Scientist: The target is an archaeal desulfoferrodoxin ferrous iron-binding domain-containing protein.

Its sequence is: MKQKQIYRCSVCGKVIEILNSGAPETICCGQPMILMEEQTADWKSEKHVPKITVDGNKVTVDVGISMGTPHPMTDEHYIMWIELICKENCYKRQLLNPGDEPKAIFVVADTDGLSAREYCNLHFLWKA

The starting minibinder is: NPALNFIFKQIRMYMKIYKKEQLEEAERLAEEIFERDKRKGISEREIEDRIMIAIPKLVKRLAQ

Predicted structure:
């Protein structure tokens, strides 16, 4: 396990993030939790790959809005959170609920080297 | 077909711990729905959405 990795239980759907690694596997519902792949490409483009837009020190991360097809935000299918990964020591997260827009706004002092992640309840982890 | 391959990948991720037979059944149903809806002129993106929304319901039935 490594810091920032996302694991999911295939039985109950519990999701965890690793803040500090340990040697044993994490067990949930009698089975090892499954490491979620950071997905970077969609077969046509980019309902799921987050888009980073910078305006001064304001960083907007959206899922599908910039492509004209906002990701669904329904009870059955929604973005559960959006993350901004800035310099090595910076990590920000906005939790989302059904009915929210599939976007998050962050303020950072340094906009160089940004990355983002988003997690969908059906399509899991995506990174830009 | 890239869209169908993507659907299979997502189903496999969702059902990782399931028996091979259960996964194969989900994939067969997904392919059947995909081809049927494609013949009706439904976009591949919409077909994918429909299939993936149905997967949690299918998983509940398979667990019974």
């Amino acid at each position: 396990m490594k810091q920032k990795q996302i694991y999911r239980c295939s039985v109950c759907g519990k999701v965890i993030e690793i803040l500090n690694s340990g040697a044993p596997e994490t067990i949930c519902c009698g089975q090892p939790m499954i490491l979620m792949e950071e997905q970077t490409a969609d077969w046509k483009s980019e309902k799921h790959v987050p888009k980073i837009t910078v305006d001064g020190n304001k960083v907007t991360v959206d899922v599908g809005i910039s492509m004209g097809t906002p990701h669904p935000m329904t009870d059955e299918h929604y973005i559960m959170w959006i993350e901004l990964i800035c310099k090595e020591n910076c990590y920000k997260r906005q939790l989302l609920n059904p009915g929210d827009e599939p976007k998050a706004i962050f303020v950072v002092a340094d906009t160089d080297g940004l990355s983002a992640r988003e997690y969908c309840n059906l399509h899991f982890l995506w990174k830009a | 077909n890239p869209a169908l391959n993507f659907i299979f990948k997502q189903i496999r991720m969702y059902m990782k711990i399931y028996k091979k037979e259960q996964l194969e059944e989900a994939e067969r149903l997904a392919e059947e729905i995909f081809e049927r809806d494609k013949r009706k002129g439904i976009s591949e993106r919409e077909i994918e959405d429909r299939i993936m929304i149905a997967i949690p319901k299918l998983v509940k039935r398979l667990a019974q």

All structures and binding effects here are computed, not measured, and may be mistaken.

Is the binder's K9Q variant an improvement over the start for binding the target?

Colleague: No, it's predicted to be on par. Lys9, in helix 1, forms a salt bridge with target Glu37, while glutamine finds no lasting partner. That bridge seems to contribute little, and the start remains the current lead.

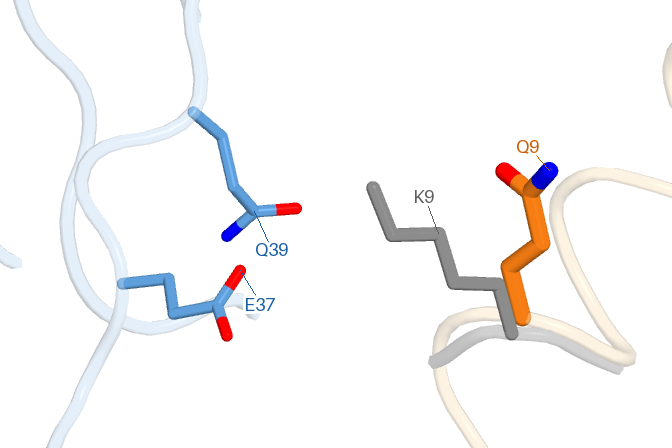
K9Q beside target Glu37 and Gln39, with the old side chain gray, the new one orange and target residues blue. Dashes in these pictures mark polar contacts in a single prediction; the description keeps to bonds found in a majority of the models.

Scientist: Is D49A harmful or helpful to the complex?

Colleague: Harmful, by the prediction. Asp49, in helix 3, pairs with target Lys47. Alanine has no charge to offer, which may explain the loss, though the variant can't be placed reliably on the target.

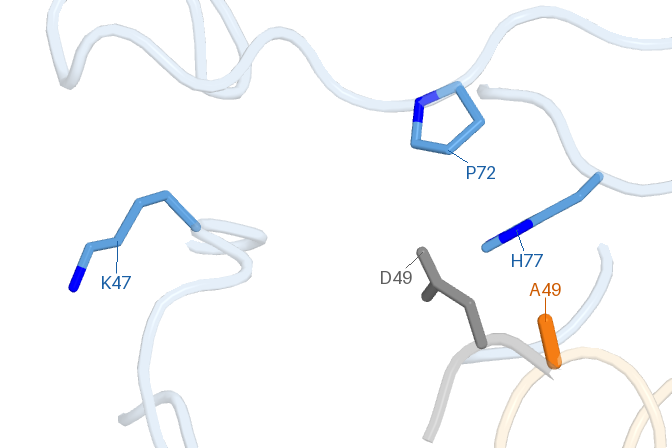
D49A with target Lys47, Pro72 and His77.

Scientist: How would A3D change the interaction?

Colleague: It's expected to weaken it. Ala3, early in helix 1, rests against target Trp43. The new binding geometry is uncertain, but a charged carboxylate is probably a poor substitute for a methyl group against that ring.

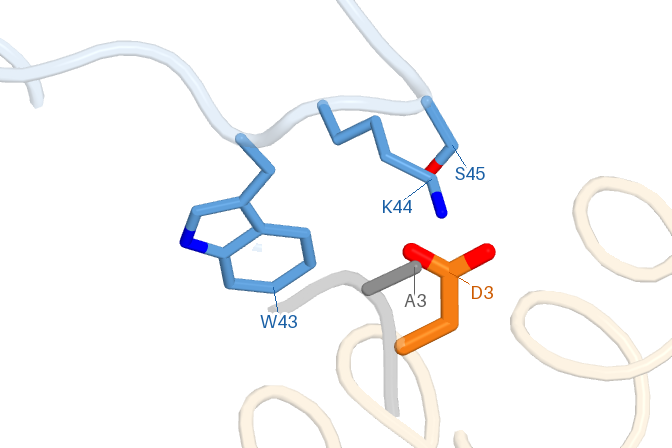
A3D near target Trp43, Lys44 and Ser45.

Scientist: Does F6I improve on the current lead?

Colleague: No, it's a large step backward in predicted binding. Phe6 reaches from helix 1 to target Trp43, His123 and Trp126. There is no dependable pose for the isoleucine design, but a shorter, branched side chain plausibly can't span those aromatic neighbors as a flat ring does.

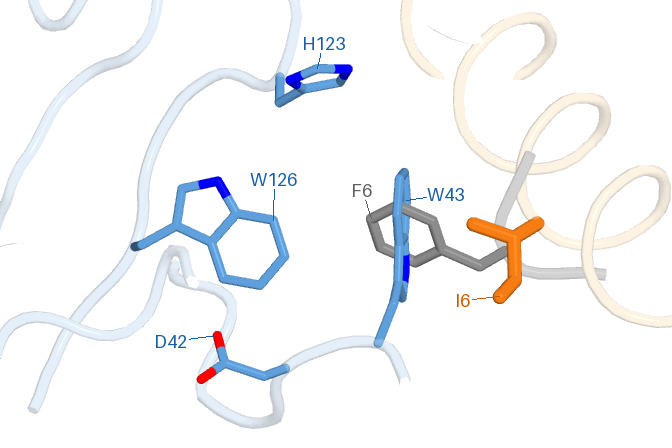
F6I among target Trp43, His123 and Trp126.

Scientist: Does F6Y help or harm the complex?

Colleague: Neither; it's modelled as roughly neutral. Tyrosine keeps phenylalanine's partners, and adds a hydrogen bond to target His48. Together with the isoleucine result, this suggests that the ring matters and the extra bond brings little net benefit. Phe6 stays.

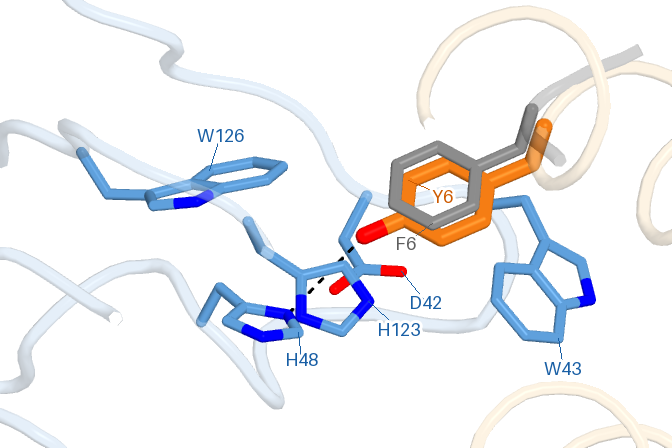
F6Y with target Trp43, His48, His123 and Trp126.

Scientist: What would E44Y do to the interaction?

Colleague: It would weaken it, according to the prediction. The binder's Glu44, in helix 3, only grazes target Trp43 and Lys44, and the tyrosine design has no trustworthy placement. Such light contacts don't explain the loss.

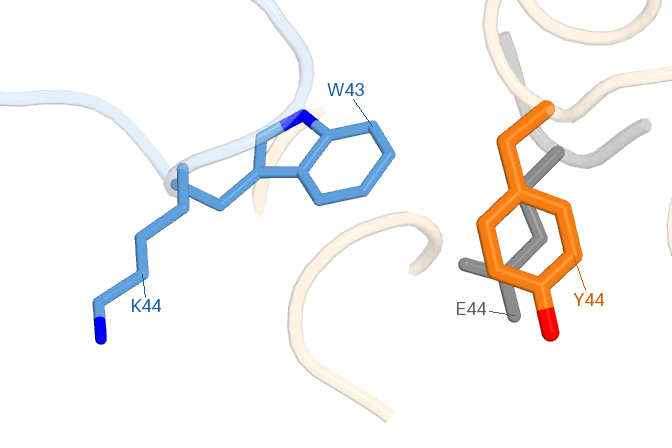
E44Y beside target Trp43 and Lys44.

Scientist: Is the I17Y design better than the current lead?

Colleague: Yes, it's a predicted improvement. Ile17, in the loop after helix 1, touches target Ser10, whereas tyrosine lies against target Gln31, Pro32 and Ile34. Target Ser10 now makes hydrogen bonds with the binder's Lys16 backbone and, through its own backbone, with binder Tyr18. The broad ring may seat the whole loop better. This design becomes the current lead.

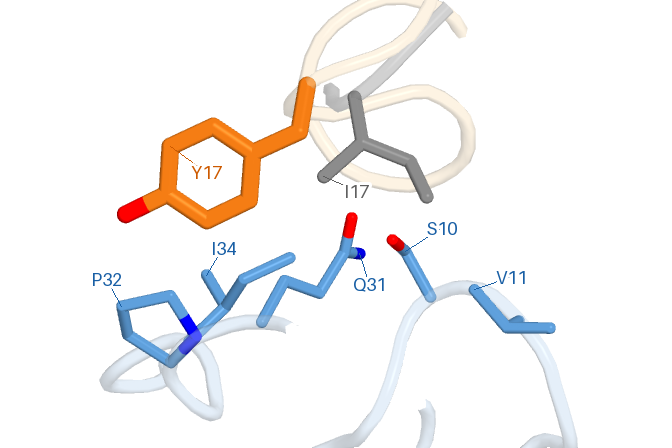
I17Y with target Ser10, Gln31, Pro32 and Ile34.

Scientist: With Tyr17 in place, is E48N helpful or harmful?

Colleague: It's computed to be harmful. Glu48, in helix 3, lies against target Trp43 and His123 and hydrogen-bonds to the histidine. Asparagine keeps that bond but loses the packing, probably because it is shorter. The loop's new bonds to target Ser10 also give way to others from binder Tyr14, and binder Asp49 ends up near the like-charged target Glu46.

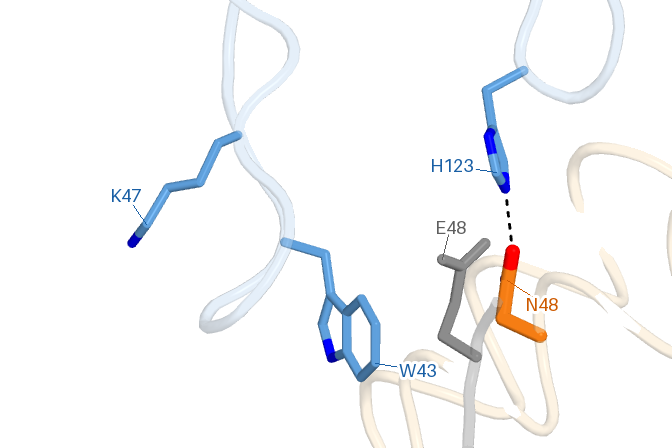
E48N near target Trp43, Lys47 and His123.

Scientist: How would E44Y affect binding now that the lead carries Tyr17?

Colleague: It's predicted to weaken it greatly. In this lead, Glu44 rests on target Trp43, and tyrosine holds no stable contact in its place. Losing that packing may contribute. Having a tryptophan nearby doesn't ensure that an added ring can stack on it.

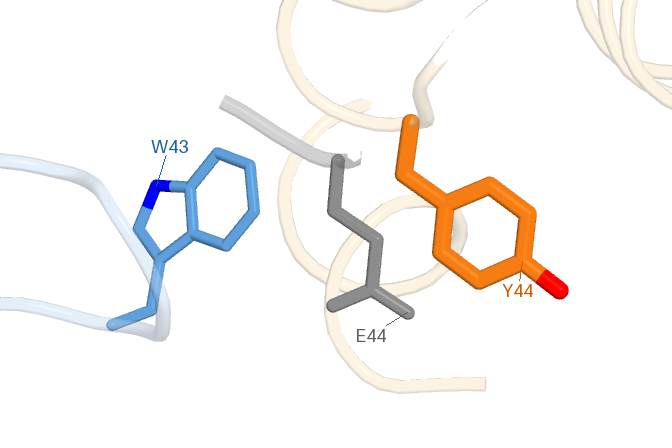
E44Y next to target Trp43.

Scientist: Is E48H an advance on the current lead?

Colleague: No, it's a major setback in the modelling, with no reliable bound arrangement. Since asparagine also falls short, glutamate's combination of reach, flexibility and negative charge seems to suit the site by target Trp43 and His123.

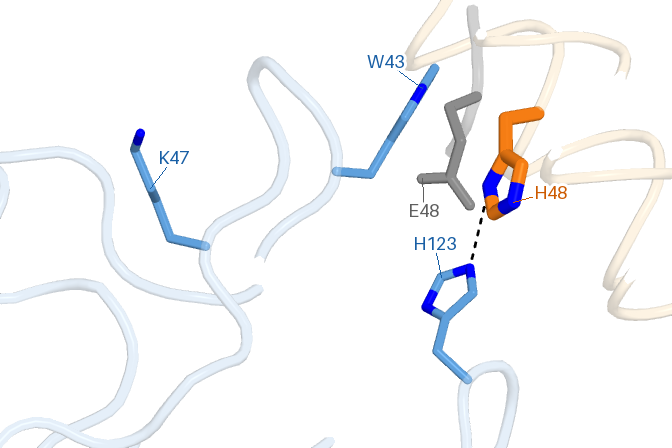
E48H with target Trp43, Lys47 and His123.

Scientist: Does A3V harm or help the complex?

Colleague: It does substantial harm to predicted binding. Valine still touches target Trp43, but binder Glu44 loses its contact with that ring. Binder Lys16 and Tyr18 lose their bonds to target Ser10, although binder Gln10 and Tyr14 gain contacts. The extra bulk may shift the binder, and with aspartate also unfavorable, position 3 appears to need something small.

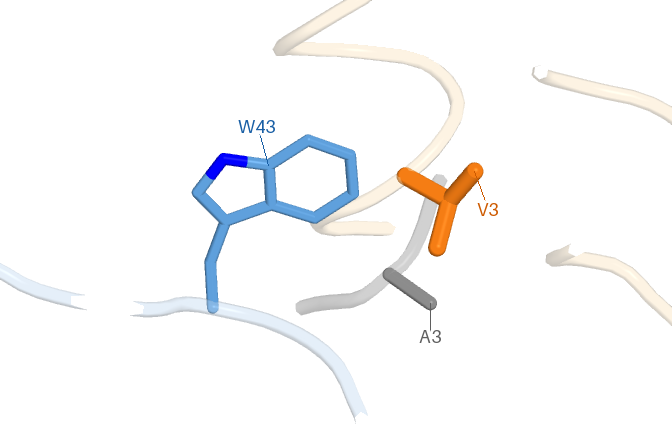
A3V against target Trp43.

Scientist: How would Q10H change the interaction?

Colleague: The prediction is that it likely wouldn't. Gln10, in helix 1, touches target His123. Histidine keeps that contact and reaches target Trp126, while both it and binder Lys9 hydrogen-bond to target Gln39. These additions bring no clear gain, perhaps because polar groups give up water to make them. Gln10 stays.

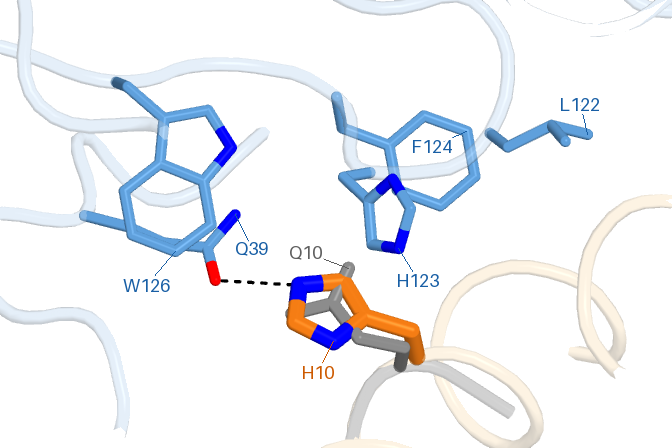
Q10H among target Gln39, His123 and Trp126.

Scientist: Is Y14I an improvement over the current lead?

Colleague: Yes, its computed binding is better. Tyr14, in helix 1, sits against target Arg8 and Phe124. Isoleucine keeps the Phe124 contact, and its backbone hydrogen-bonds to target Ser10. Binder Tyr17 and Asp49 gain hydrogen bonds to target Glu25 and His123, respectively, though some loop contacts are lost. A smaller nonpolar side chain may let this region settle more comfortably. The replacement joins I17Y in the current lead.

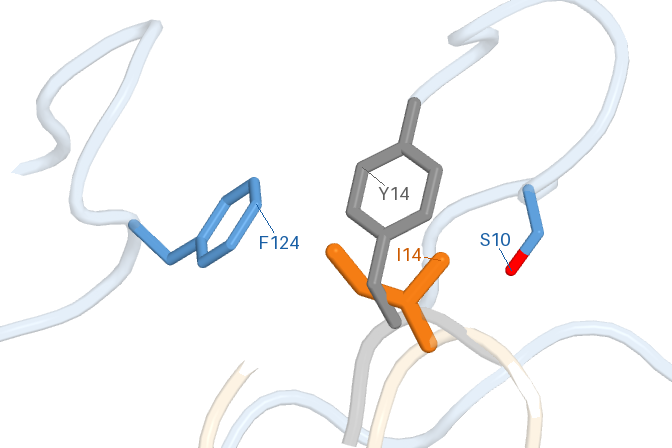
Y14I with target Ser10 and Phe124, the old binder laid onto the new pose.

Scientist: Is R45K good or bad for the complex?

Colleague: Neither; the predicted effect is about neutral. Arg45, in helix 3, forms a salt bridge with target Asp42 and leans on target Trp43 and Lys47, close to the latter's positive charge. Lysine merely brushes target Ser45. Lost attraction and relieved repulsion may cancel, and the lead is unchanged.

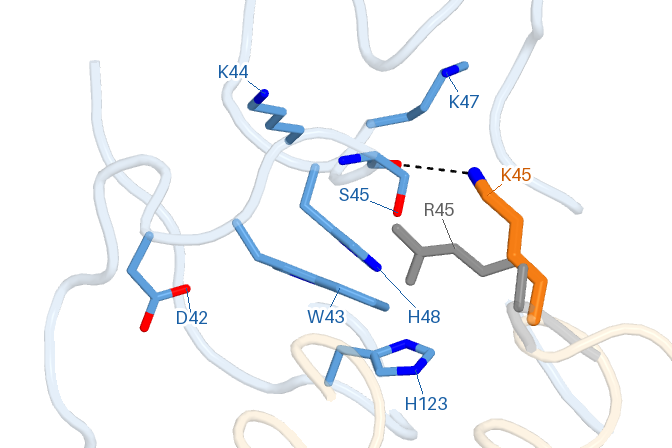
R45K near target Asp42, Trp43, Ser45 and Lys47.

Scientist: What would R45D do to the interaction?

Colleague: It's expected to strengthen it. Aspartate gives up arginine's bridge to target Asp42 but forms salt bridges with target Lys44 and Lys47, plus a backbone hydrogen bond to Lys44. Since lysine brings no gain, the negative charge is the likely advantage. Helix 1 changes partners too: Phe6 trades target His123 and Trp126 for Asp42 and Lys44, and binder Lys9 switches from target Glu37 to Asp42. R45D is carried forward.

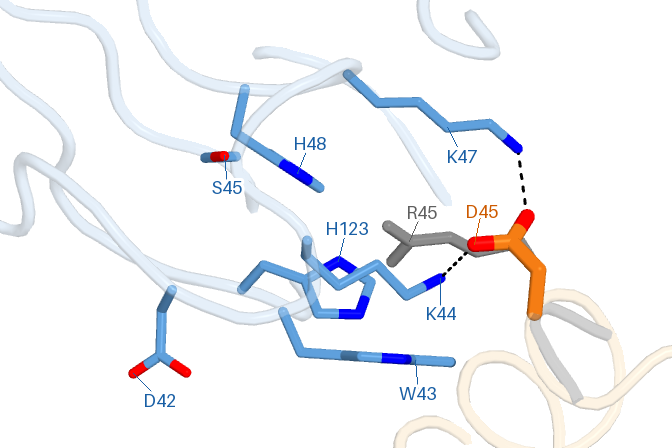
R45D near target Asp42, Trp43, Lys44 and Lys47.

Scientist: Does I14L improve on that lead?

Colleague: No, it's modelled as about equal. Leucine preserves both the contact with target Phe124 and the backbone bond to target Ser10. Added contacts elsewhere, such as binder Lys60 against target Val11, make no evident difference. Either aliphatic shape seems to fit, and Ile14 stays.

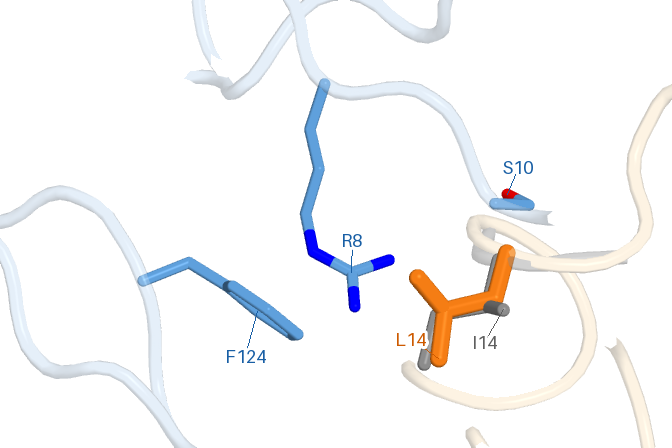
I14L with target Arg8, Ser10 and Phe124.

Scientist: Is Q10P helpful or harmful?

Colleague: Harmful, the prediction says. Gln10 now only skims target Gln39, His123 and Phe124. Proline touches target Trp43, but binder Ala3 loses that ring, and binder Phe6 loses target Asp42 and Lys44. Proline lacks the backbone hydrogen that a helix uses for bonding, so it may distort helix 1.

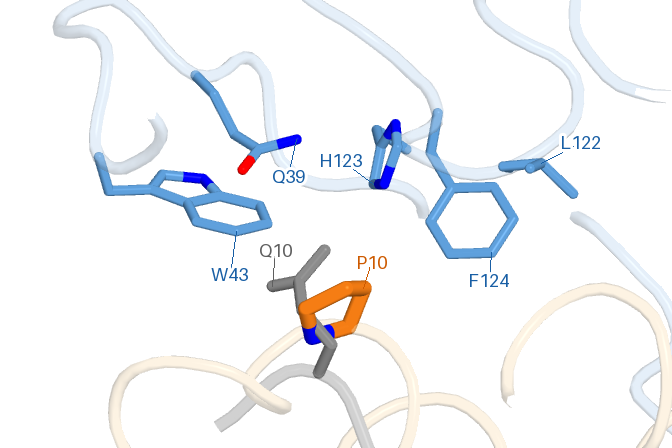
Q10P among target Gln39, Trp43, His123 and Phe124.

Scientist: How would Y17W change the interaction?

Colleague: It likely wouldn't change predicted binding. Tyr17 lies against target Pro32 and Ile34, while tryptophan keeps only Pro32. An aromatic face against that proline may be enough, which would also fit isoleucine's poorer showing. Tyr17 stays.

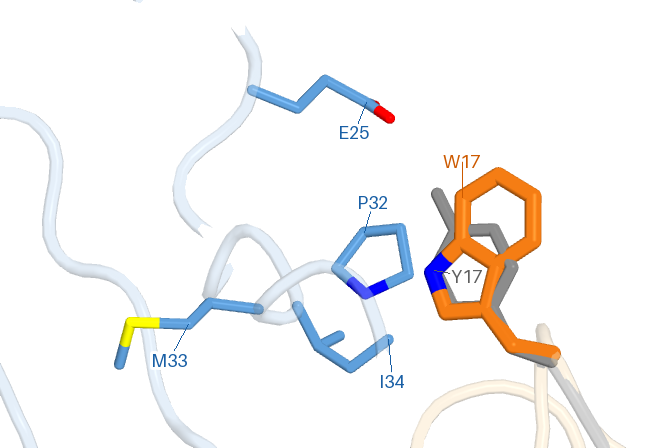
Y17W beside target Pro32, Met33 and Ile34.

Scientist: Which design ranks best overall?

Colleague: The one carrying I17Y, Y14I and R45D. It's predicted to bind far better than the start, and its interface is modelled with confidence.

Its sequence is: NPALNFIFKQIRMIMKYYKKEQLEEAERLAEEIFERDKRKGISEDEIEDRIMIAIPKLVKRLAQ

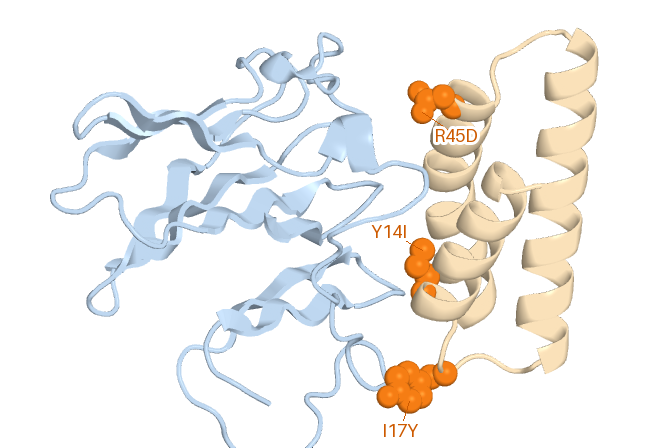
The whole final complex, with the target pale blue, the binder pale orange and side chains that differ from the start as orange spheres.

Scientist: What does this target want from a binder?

Colleague: The predictions favor a close fit around target Trp43, made by a small Ala3, an aromatic phenylalanine or tyrosine at binder position 6, and glutamates at 44 and 48. They also favor an acidic face on helix 3, where Asp45, Glu48 and Asp49 meet the patch formed by target Lys44, Lys47 and His123. Further along, binder position 14 suits isoleucine or leucine against target Phe124, and position 17 suits tyrosine or tryptophan against target Pro32.

Binder positions 9 and 10 tolerate some polar replacements, though extra contacts alone don't ensure a gain. The predictions argue against bulk or charge at 3, losing the ring at 6, proline at 10, tyrosine at 44, a positive charge at 45, and removing the acids at 48 or 49.